# Reading a Nanobody Interface on an ApeI Dehydratase-like Domain

The target is an ApeI dehydratase-like domain-containing protein from Gammaproteobacteria, and the binder is a nanobody, a single antibody domain that grips with three loops, CDR1 to CDR3. Every structure and every outcome below is a computer prediction; nothing was measured in the laboratory.

Target sequence: MNPAAHATVLRIAANHPSLPGHFPGQPIVPGVVLIDCVLQEAERWLQRPVHVLALPNAKFTAPLLPDQAAELQLKLDADELRFTLSRDGAALAQGLFRIAPMGNAAA
Starting nanobody sequence: EVQLVESGGGLVQAGDSLRLSCTASGRTLDDYLVAWFRQAPGKEREFVSVIIVRIGVTDYADSVRGRFSISADSAKNTVYLQMNSLKPEDTAVYYCAVSWIVTMDSDELKGSVDHWGQGTQVTVSS

The two are predicted to dock like this:
């Protein structure tokens, strides 16, 4: 486990249940789905549940289409989980979560 | 097409509480950033609160922080705004809003809203 930093590739399949088939056109991955996927990758990286207390900063600057790959960077510093998403060197999104401390009730 | 219906507005006294509801149809609120805005007479629509239903994250304008609470019931496709310790300056039409794009900057959020509800009036008297 490396709680300092992590990099991976994120991709949302075109058949993802959150992508609407109700209105045809140009499907765009919902920003909230991207955030959910970021948190799932953070849980995989940290090998523990991630309970988000706040999202003090988030900015989405460009859309991600289904099946496009994005580079995800994660950094954990104390209770602050930072992410950046980029594609081909261009920023897509960035933000900061404040997360709960590891589940200390079990200790 | 998402459709938003606000309810729960009314006339109350300063210090009272009121709960607003925003029920959606057509699409799940789980796919959106969901926000409340308000507009007092002669003023521009201003941010009140936001929720990301999928992850339970919330935020508030400084003027309502500690008094207002936003929450969701995904099974009912509904977002609530619990307003406690109401003040006359809270008098406004309250609008439910949804955005496909996530931003925590209230001016960007206002400009990115994909659909507004019709609004519900809240009037707080002294």

Residues are numbered sequentially along each chain, not by an antibody scheme.

The starting design sits on a largely nonpolar patch of the target. A target helix carrying G31, V32, I35, D36 and L39 runs through the site, flanked by the strand residues N57 to F60 and by loops that include H22, F23, I28 and P30. From CDR2, binder I52 and R54 pack on target V32, R54 also forms a salt bridge with target D36, I55 packs on L39, and V57 covers V52, A54 and L55. From CDR3, binder W100 packs on I28 and P30 and hydrogen-bonds to the backbone of I28. Binder V102 lies against G31, V32, I35 and F60, while M104 covers L55, P56, N57 and A58. The backbones of W100 and M104 also pair with those of target G31 and A58. CDR1 makes only slight contact.

This design is the first reference. Each variant is compared with the reference of the moment, and replaces it only if it is predicted to bind better.

## 1. D30G and D31Q

The first variant changes two neighbouring CDR1 residues, D30G and D31Q. Against the reference, it is predicted to be weaker, so the reference stays as it is.

Before the swaps, D30 grazes target V32, and D31 grazes P30 and V32. Afterwards G30 still only brushes V32, and Q31 touches P20 and V32 just as lightly. Elsewhere, binder R54 loses its packing on V32. That loss may contribute, but such small changes do not fully explain the result, and the two swaps cannot be separated.

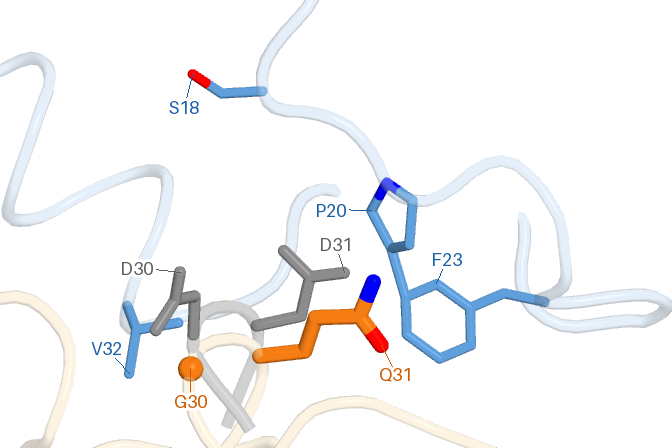
D30G and D31Q near target residues S18, P20, F23 and V32, with the old side chains in gray, the new ones in orange and the target's residues in blue. Throughout, dashed lines are the polar contacts of just the one model drawn; the description keeps to bonds found in a majority of the models.

## 2. Y32L and M104E

This variant pairs Y32L in CDR1 with M104E in CDR3. The binder carrying both is predicted to be a far weaker hit than the reference, which is kept.

In the reference, Y32 only grazes target V32, but M104 packs on L55, P56, N57 and A58, and its backbone pairs with that of A58. For the variant, the model finds no placement it trusts, so there are no new contacts to compare. Glutamate's negative charge is probably a poor match for the nonpolar side chains that methionine covers, though Y32L may share the blame.

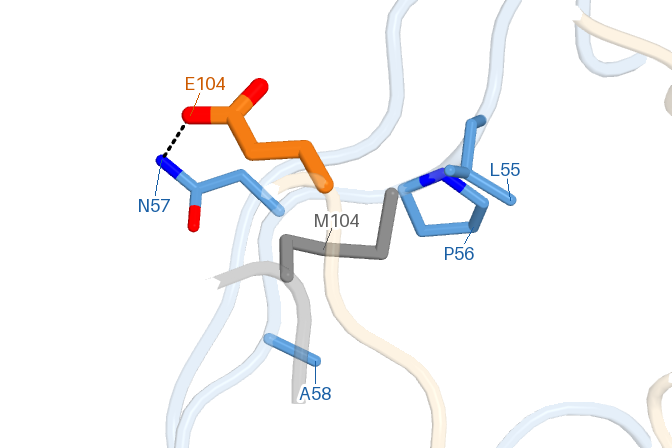
M104E beside target residues L55, P56, N57 and A58.

## 3. D31F and V102F

Here D31F in CDR1 is combined with V102F in CDR3. What the pair does, basically, is boost predicted binding, and both swaps are carried into a new reference.

D31 had only grazed target P30 and V32; F31 packs on P17, S18 and V33. F102 keeps valine's neighbours, G31, V32, I35 and F60, and its backbone now pairs with that of F60. Around them, binder R27 and Y32 both pack on target H22, and Y32 hydrogen-bonds to it. A likely reason is that two large aromatic side chains cover more of this nonpolar surface than aspartate and valine could. How much each contributes is not yet known.

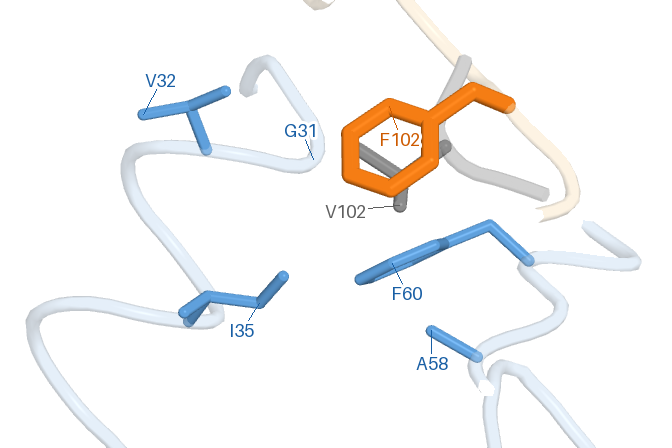
V102F against target residues G31, V32, I35, A58 and F60.

## 4. W100Y

A single CDR3 swap, W100Y, exchanges one aromatic residue for another. Against the reference, the variant is predicted to be weaker, and W100 stays.

In the current reference, W100 packs on target S18, H22, F23 and P30 and hydrogen-bonds to the backbone of I28. Y100 packs only on F23 and loses that hydrogen bond, although the backbone pairing with G31 survives. Next door, binder I101 also loses its packing on I28 and P30. Tyrosine is smaller than tryptophan, which probably leaves part of this pocket less well covered.

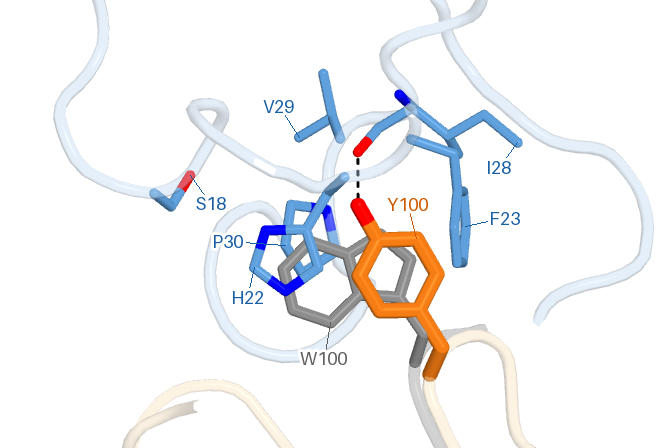
W100Y among target residues S18, H22, F23, I28, V29 and P30.

## 5. F31Y and I52A

This variant joins F31Y in CDR1 to I52A in CDR2. The binder with both is predicted to be a far weaker hit than the reference, which does not change.

F31 had packed on target P17, S18 and V33, and I52 on V32. The model offers no trustworthy arrangement for the variant, so its contacts cannot be read. Alanine is much smaller than isoleucine and would be expected to cover less of V32, but the result belongs to the pair, and the cost of F31Y alone remains unknown.

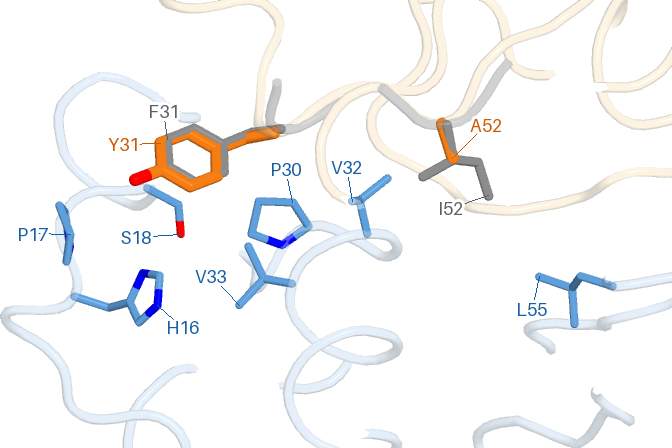
F31Y and I52A near target residues H16, P17, S18, P30, V32, V33 and L55.

## 6. D114T

D114T is a lone swap near the end of CDR3. What it does, basically, is reduce predicted binding by a large margin, and D114 is retained.

The contacts do not explain why. D114 merely grazes target F23, so little direct contact is at stake, yet the model no longer places the variant with any confidence. The lesson is a modest one: a residue at the margin of an interface can matter to a prediction for reasons its contacts do not reveal.

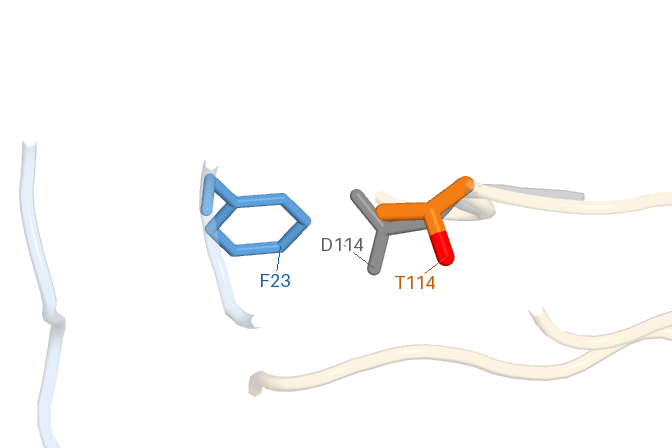
D114T laid onto the earlier design's pose, beside target residue F23.

## 7. F102L

F102L replaces one of the phenylalanines now in the reference with another nonpolar residue, leucine. Against the reference, the variant is predicted to be far weaker, and F102 stays.

L102 still packs on target G31, I35 and F60 and picks up L55, but it loses V32 and the backbone pairing with F60. Other contacts go as well: binder Y32 no longer touches H22, and W100 no longer packs on S18. Leucine lacks phenylalanine's aromatic ring, so being nonpolar is apparently not enough here. Because this swap is made alone, it also supports phenylalanine at 102 more directly than the earlier pair did.

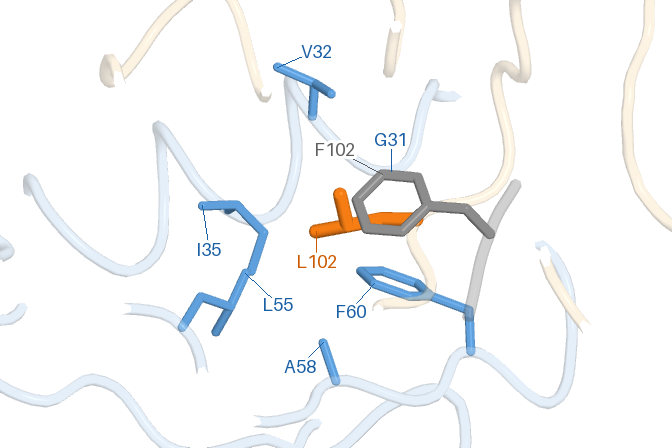
F102L against target residues G31, V32, I35, L55, A58 and F60.

## 8. F31T and I55L

The next variant combines F31T in CDR1 with I55L in CDR2. The binder with both is predicted to be a far weaker hit than the reference, so neither swap is kept.

The reference has F31 on target P17, S18 and V33, and I55 on L39. Once again the model settles on no reliable position for the variant. Threonine is smaller and more polar than phenylalanine, and would probably cover the P17 and V33 surface poorly. I55L is a milder change, but its share is not isolated.

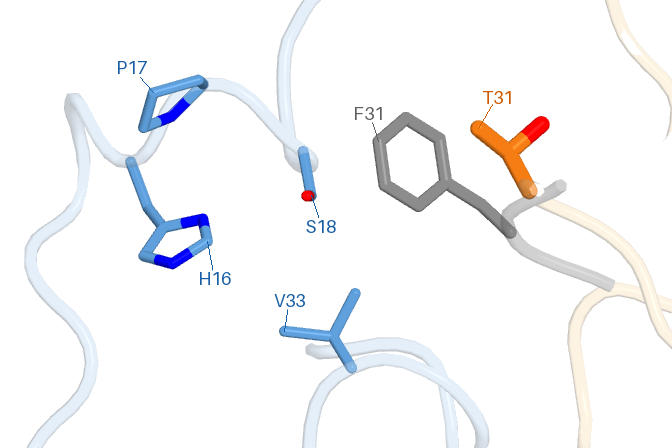
F31T near target residues H16, P17, S18 and V33.

## 9. R54N and V57L

Both swaps, R54N and V57L, fall in CDR2. What they do together, basically, is sharply reduce predicted binding, and the reference holds.

R54 packs on target V32 and D36 and forms a salt bridge with D36, while V57 packs on L55. No dependable pose emerges for the variant. Asparagine carries no charge, so it cannot replace the salt bridge to D36, which is a plausible source of trouble. The effect of V57L remains unresolved.

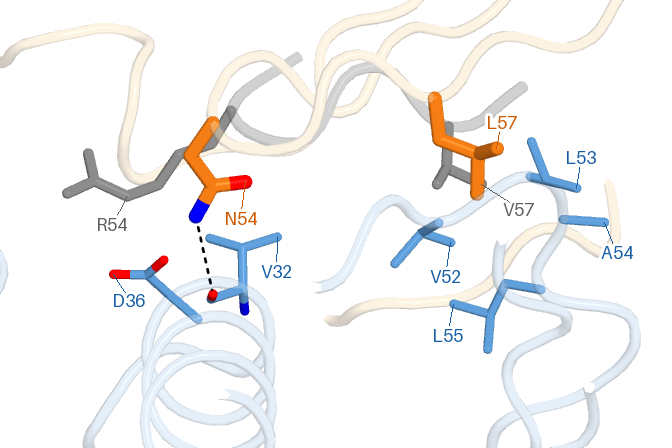
R54N and V57L around target residues V32, D36, V52, L53, A54 and L55.

## 10. W100D

Position 100 is tested again by itself, this time with W100D. Against the reference, the variant is predicted to be far weaker, and tryptophan stays.

W100 still has the role described earlier: packing on target S18, H22, F23 and P30, a hydrogen bond to the backbone of I28, and backbone pairing with G31. With D100, the model has no placement it trusts. Aspartate is small and charged, so it probably cannot stand in for a broad aromatic side chain against F23 and P30.

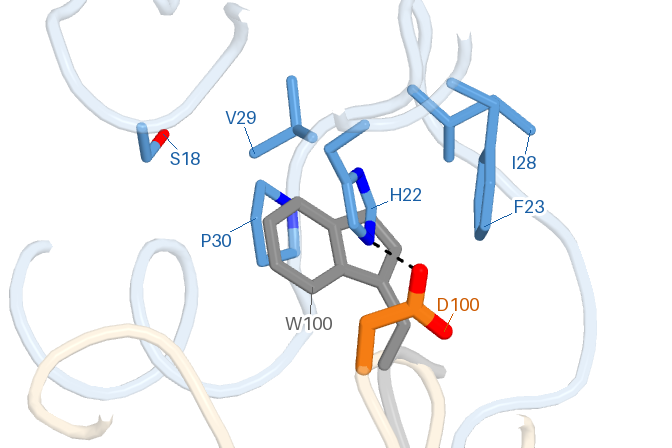
W100D among target residues S18, H22, F23, I28, V29 and P30.

## 11. R27H and T103S

This variant sets R27H in CDR1 beside T103S in CDR3. The binder with both is predicted to be a stronger hit than the reference, and both swaps are carried forward.

R27 had packed on target H22; H27 packs on H22 and also G21. At the other position, S103 packs on K59 just as T103 did. The contacts change too little to explain the gain fully, and the credit belongs to the pair.

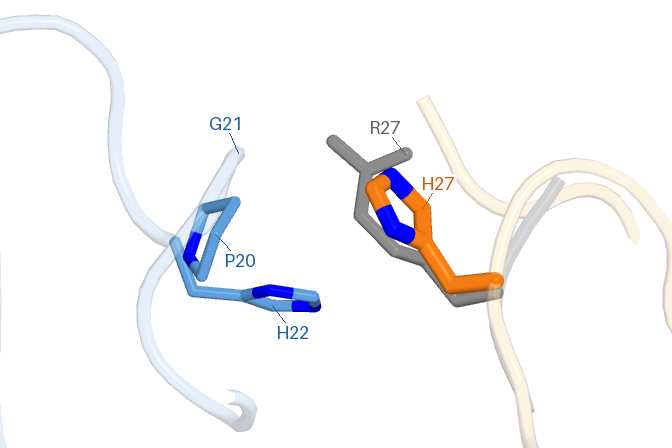
R27H beside target residues P20, G21 and H22.

## 12. I101L

I101L is a single CDR3 swap between two nonpolar residues of similar size. What it does, basically, is boost predicted binding, so L101 joins the reference.

I101 packs on target I28, P30 and F60. L101 keeps I28 and F60 but exchanges P30 for P63. Nearby, binder E108 begins to pack on K59 while S103 stops doing so. Leucine's differently branched side chain may simply suit this nonpolar spot better, and here the gain can be assigned to one swap.

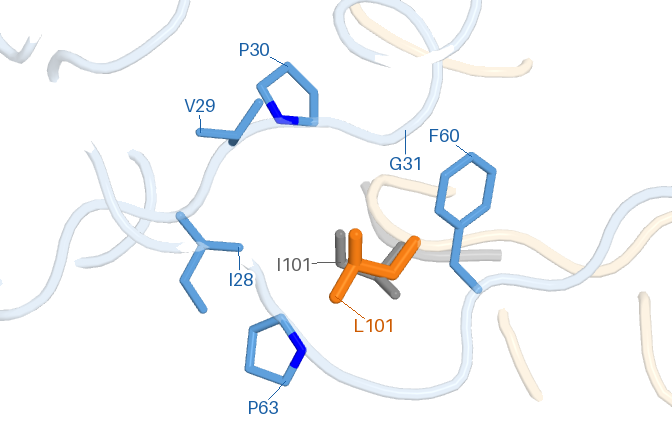
I101L near target residues I28, V29, P30, G31, F60 and P63.

## 13. F31S and V53L

F31S in CDR1 is paired with V53L in CDR2. Against the reference, the variant is predicted to be weaker, and neither swap is adopted.

F31 now packs on target H16, P17, S18 and V33, whereas S31 only skims S18, P30 and V32. Position 53 has no steady target contact before or after. Binder V57 gains A54, but Y32 loses its contacts with H22, and W100 loses its hydrogen bond to the backbone of I28. Serine is small and polar, so the lost aromatic cover is the likelier cause, though the pairing prevents proof.

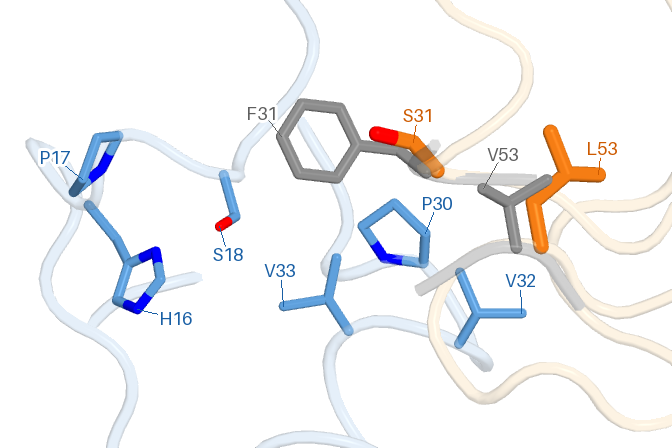
F31S and V53L near target residues H16, P17, S18, P30, V32 and V33.

## 14. F31L and S103R

This time F31L in CDR1 is combined with S103R in CDR3. The binder with both is predicted to be a weaker hit than the reference, which is unchanged.

L31 keeps S18 but loses H16, P17 and V33. R103 packs on target K59, which S103 had only grazed, while binder E108 loses its own packing there. Binder V57 gains A54. Arginine and lysine are both positively charged, so the new contact may not be a favourable one; the reduced cover from L31 could matter as well.

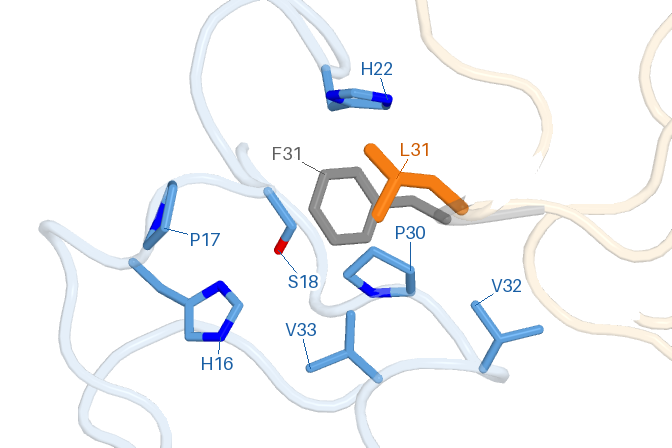
F31L near target residues H16, P17, S18, H22, P30, V32 and V33.

## 15. L101R and S103E

Two CDR3 swaps, L101R and S103E, introduce opposite charges. What they do together, basically, is greatly reduce predicted binding, and the reference stands.

L101 packs on target I28, F60 and P63; R101 has no steady target contact. E103 grazes A58 and K59 much as S103 did. The damage spreads along the loop: W100 loses its hydrogen bond to the backbone of I28 and its packing on P30, and F102 loses its backbone pairing with F60. Replacing a nonpolar side chain with a charged one at 101 is the likelier problem, although the pair was not split.

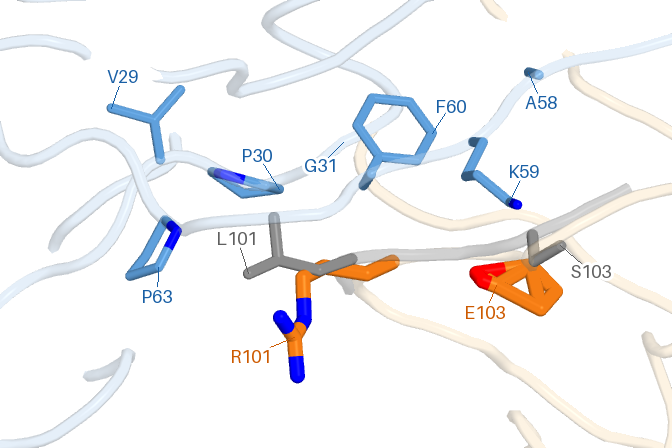
L101R and S103E near target residues V29, P30, G31, A58, K59, F60 and P63.

## 16. W100Y

W100Y returns, now tried on the updated reference. Against that reference, the variant is again predicted to be weaker, and W100 remains.

Here W100 packs on target S18, H22, F23, I28 and P30. Y100 keeps H22, F23 and the backbone pairing with G31, but loses the other packing and the hydrogen bond to the backbone of I28. Binder Y32 loses its hydrogen bond to H22, and E108 its packing on K59, while V57 gains A54. As before, tyrosine's smaller side chain probably covers too little.

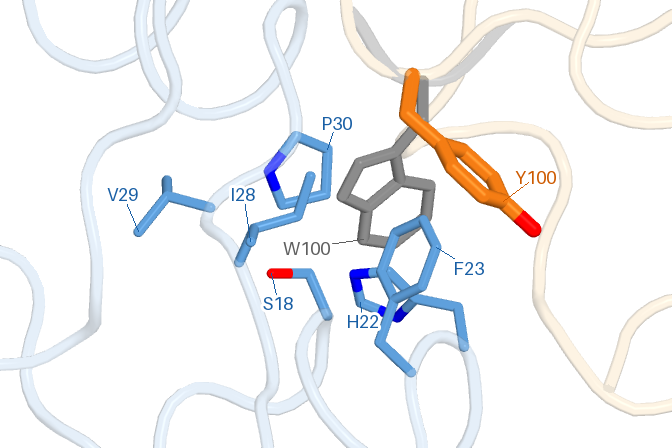
W100Y on the updated reference, with target residues S18, H22, F23, I28, V29 and P30.

## 17. W100S and L101D

This variant changes adjacent CDR3 residues, W100S and L101D. The binder with both is predicted to be a far weaker hit than the reference, so both original residues stay.

S100 retains only the backbone pairing with target G31. D101 just brushes V32 and F60 in place of leucine's packing on I28, F60 and P63. Binder F102 gains A58 but loses V32, I55 loses I35, and Y32 loses its hydrogen bond to H22. Two nonpolar side chains have given way to small polar or charged ones, which probably accounts for much of the lost cover, though not in known shares.

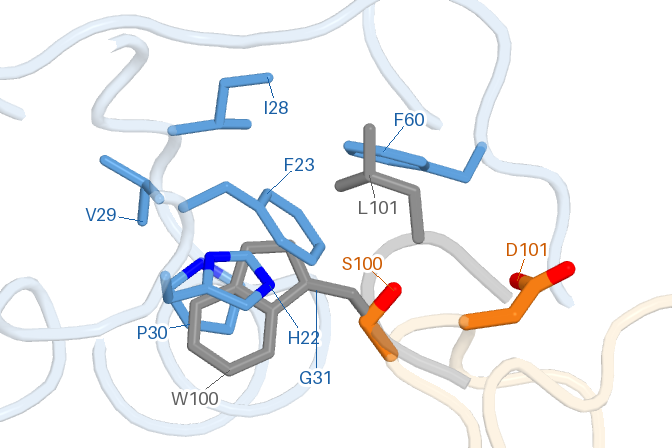
W100S and L101D near target residues H22, F23, I28, V29, P30, G31 and F60.

## 18. H27R and F31S

Both swaps are in CDR1: H27R restores the starting residue at 27, and F31S removes the aromatic ring at 31. What they do together, basically, is reduce predicted binding, and the reference is kept.

H27 packs on target H22 and hydrogen-bonds both to it and to the backbone of P20; R27 only skims these residues. S31 again grazes S18, P30 and V32 instead of packing as F31 does. Binder R54 gains a hydrogen bond to S18 and V57 gains A54, but Y32 loses its contacts with H22, and W100 its packing there. The lost CDR1 contacts fit the weaker prediction, without showing which swap costs more.

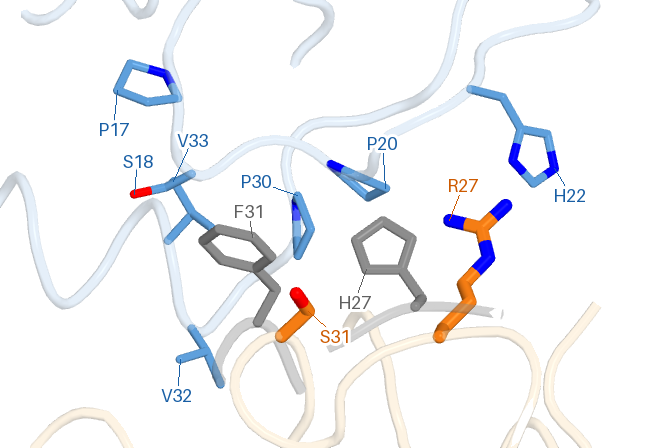
H27R and F31S near target residues P17, S18, P20, H22, P30, V32 and V33.

## The final design

The overall best is the reference that emerged from I101L. It differs from the starting design by R27H, D31F, I101L, V102F and T103S, and is predicted to bind far better than that design.

Final nanobody sequence: EVQLVESGGGLVQAGDSLRLSCTASGHTLDFYLVAWFRQAPGKEREFVSVIIVRIGVTDYADSVRGRFSISADSAKNTVYLQMNSLKPEDTAVYYCAVSWLFSMDSDELKGSVDHWGQGTQVTVSS

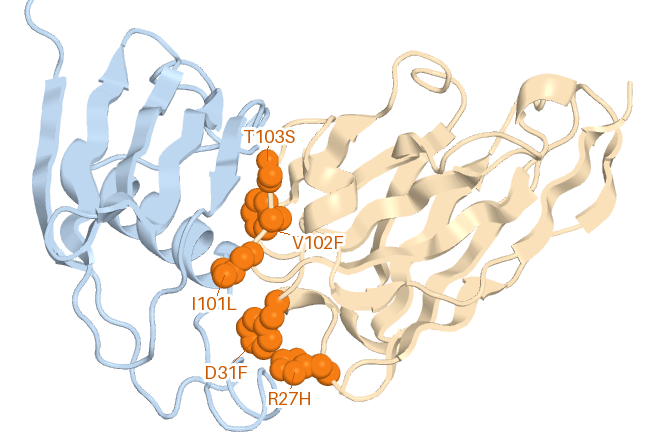
The whole final complex, with the target in pale blue, the binder in pale orange and the side chains that differ from the start as orange spheres.

## What this target wants from a binder

The predictions favor a broad, mostly nonpolar CDR3 surface. Position 100 gives the firmest lesson: tryptophan is preferred, since tyrosine alone is weaker on two references and aspartate alone is far weaker. Position 102 favors phenylalanine; leucine alone is far worse there. Position 101 favors leucine over isoleucine, and charged residues fail there, though only in pairs.

In CDR1, phenylalanine at 31 is the best choice seen. Tyrosine, threonine, serine and leucine all appear in weaker variants, but always with a partner swap, so the preference is likely rather than proven. Histidine at 27 goes with better predictions than arginine, with the same caution.

In CDR2, the predictions support keeping I52 against target V32 and R54 against D36, along with I55 and V57, but every test of these positions was paired. M104 likewise looks worth keeping as a nonpolar cover for L55 and A58. Position 103 favors small serine over either charge, again only from paired swaps, while E108 can form a salt bridge with target K59. D114 is best left alone, for reasons the contacts do not show.

What to avoid, then, is placing small polar or charged side chains where the target offers I28, P30, V32 and F60, and assuming that any nonpolar residue will do where an aromatic one already fits.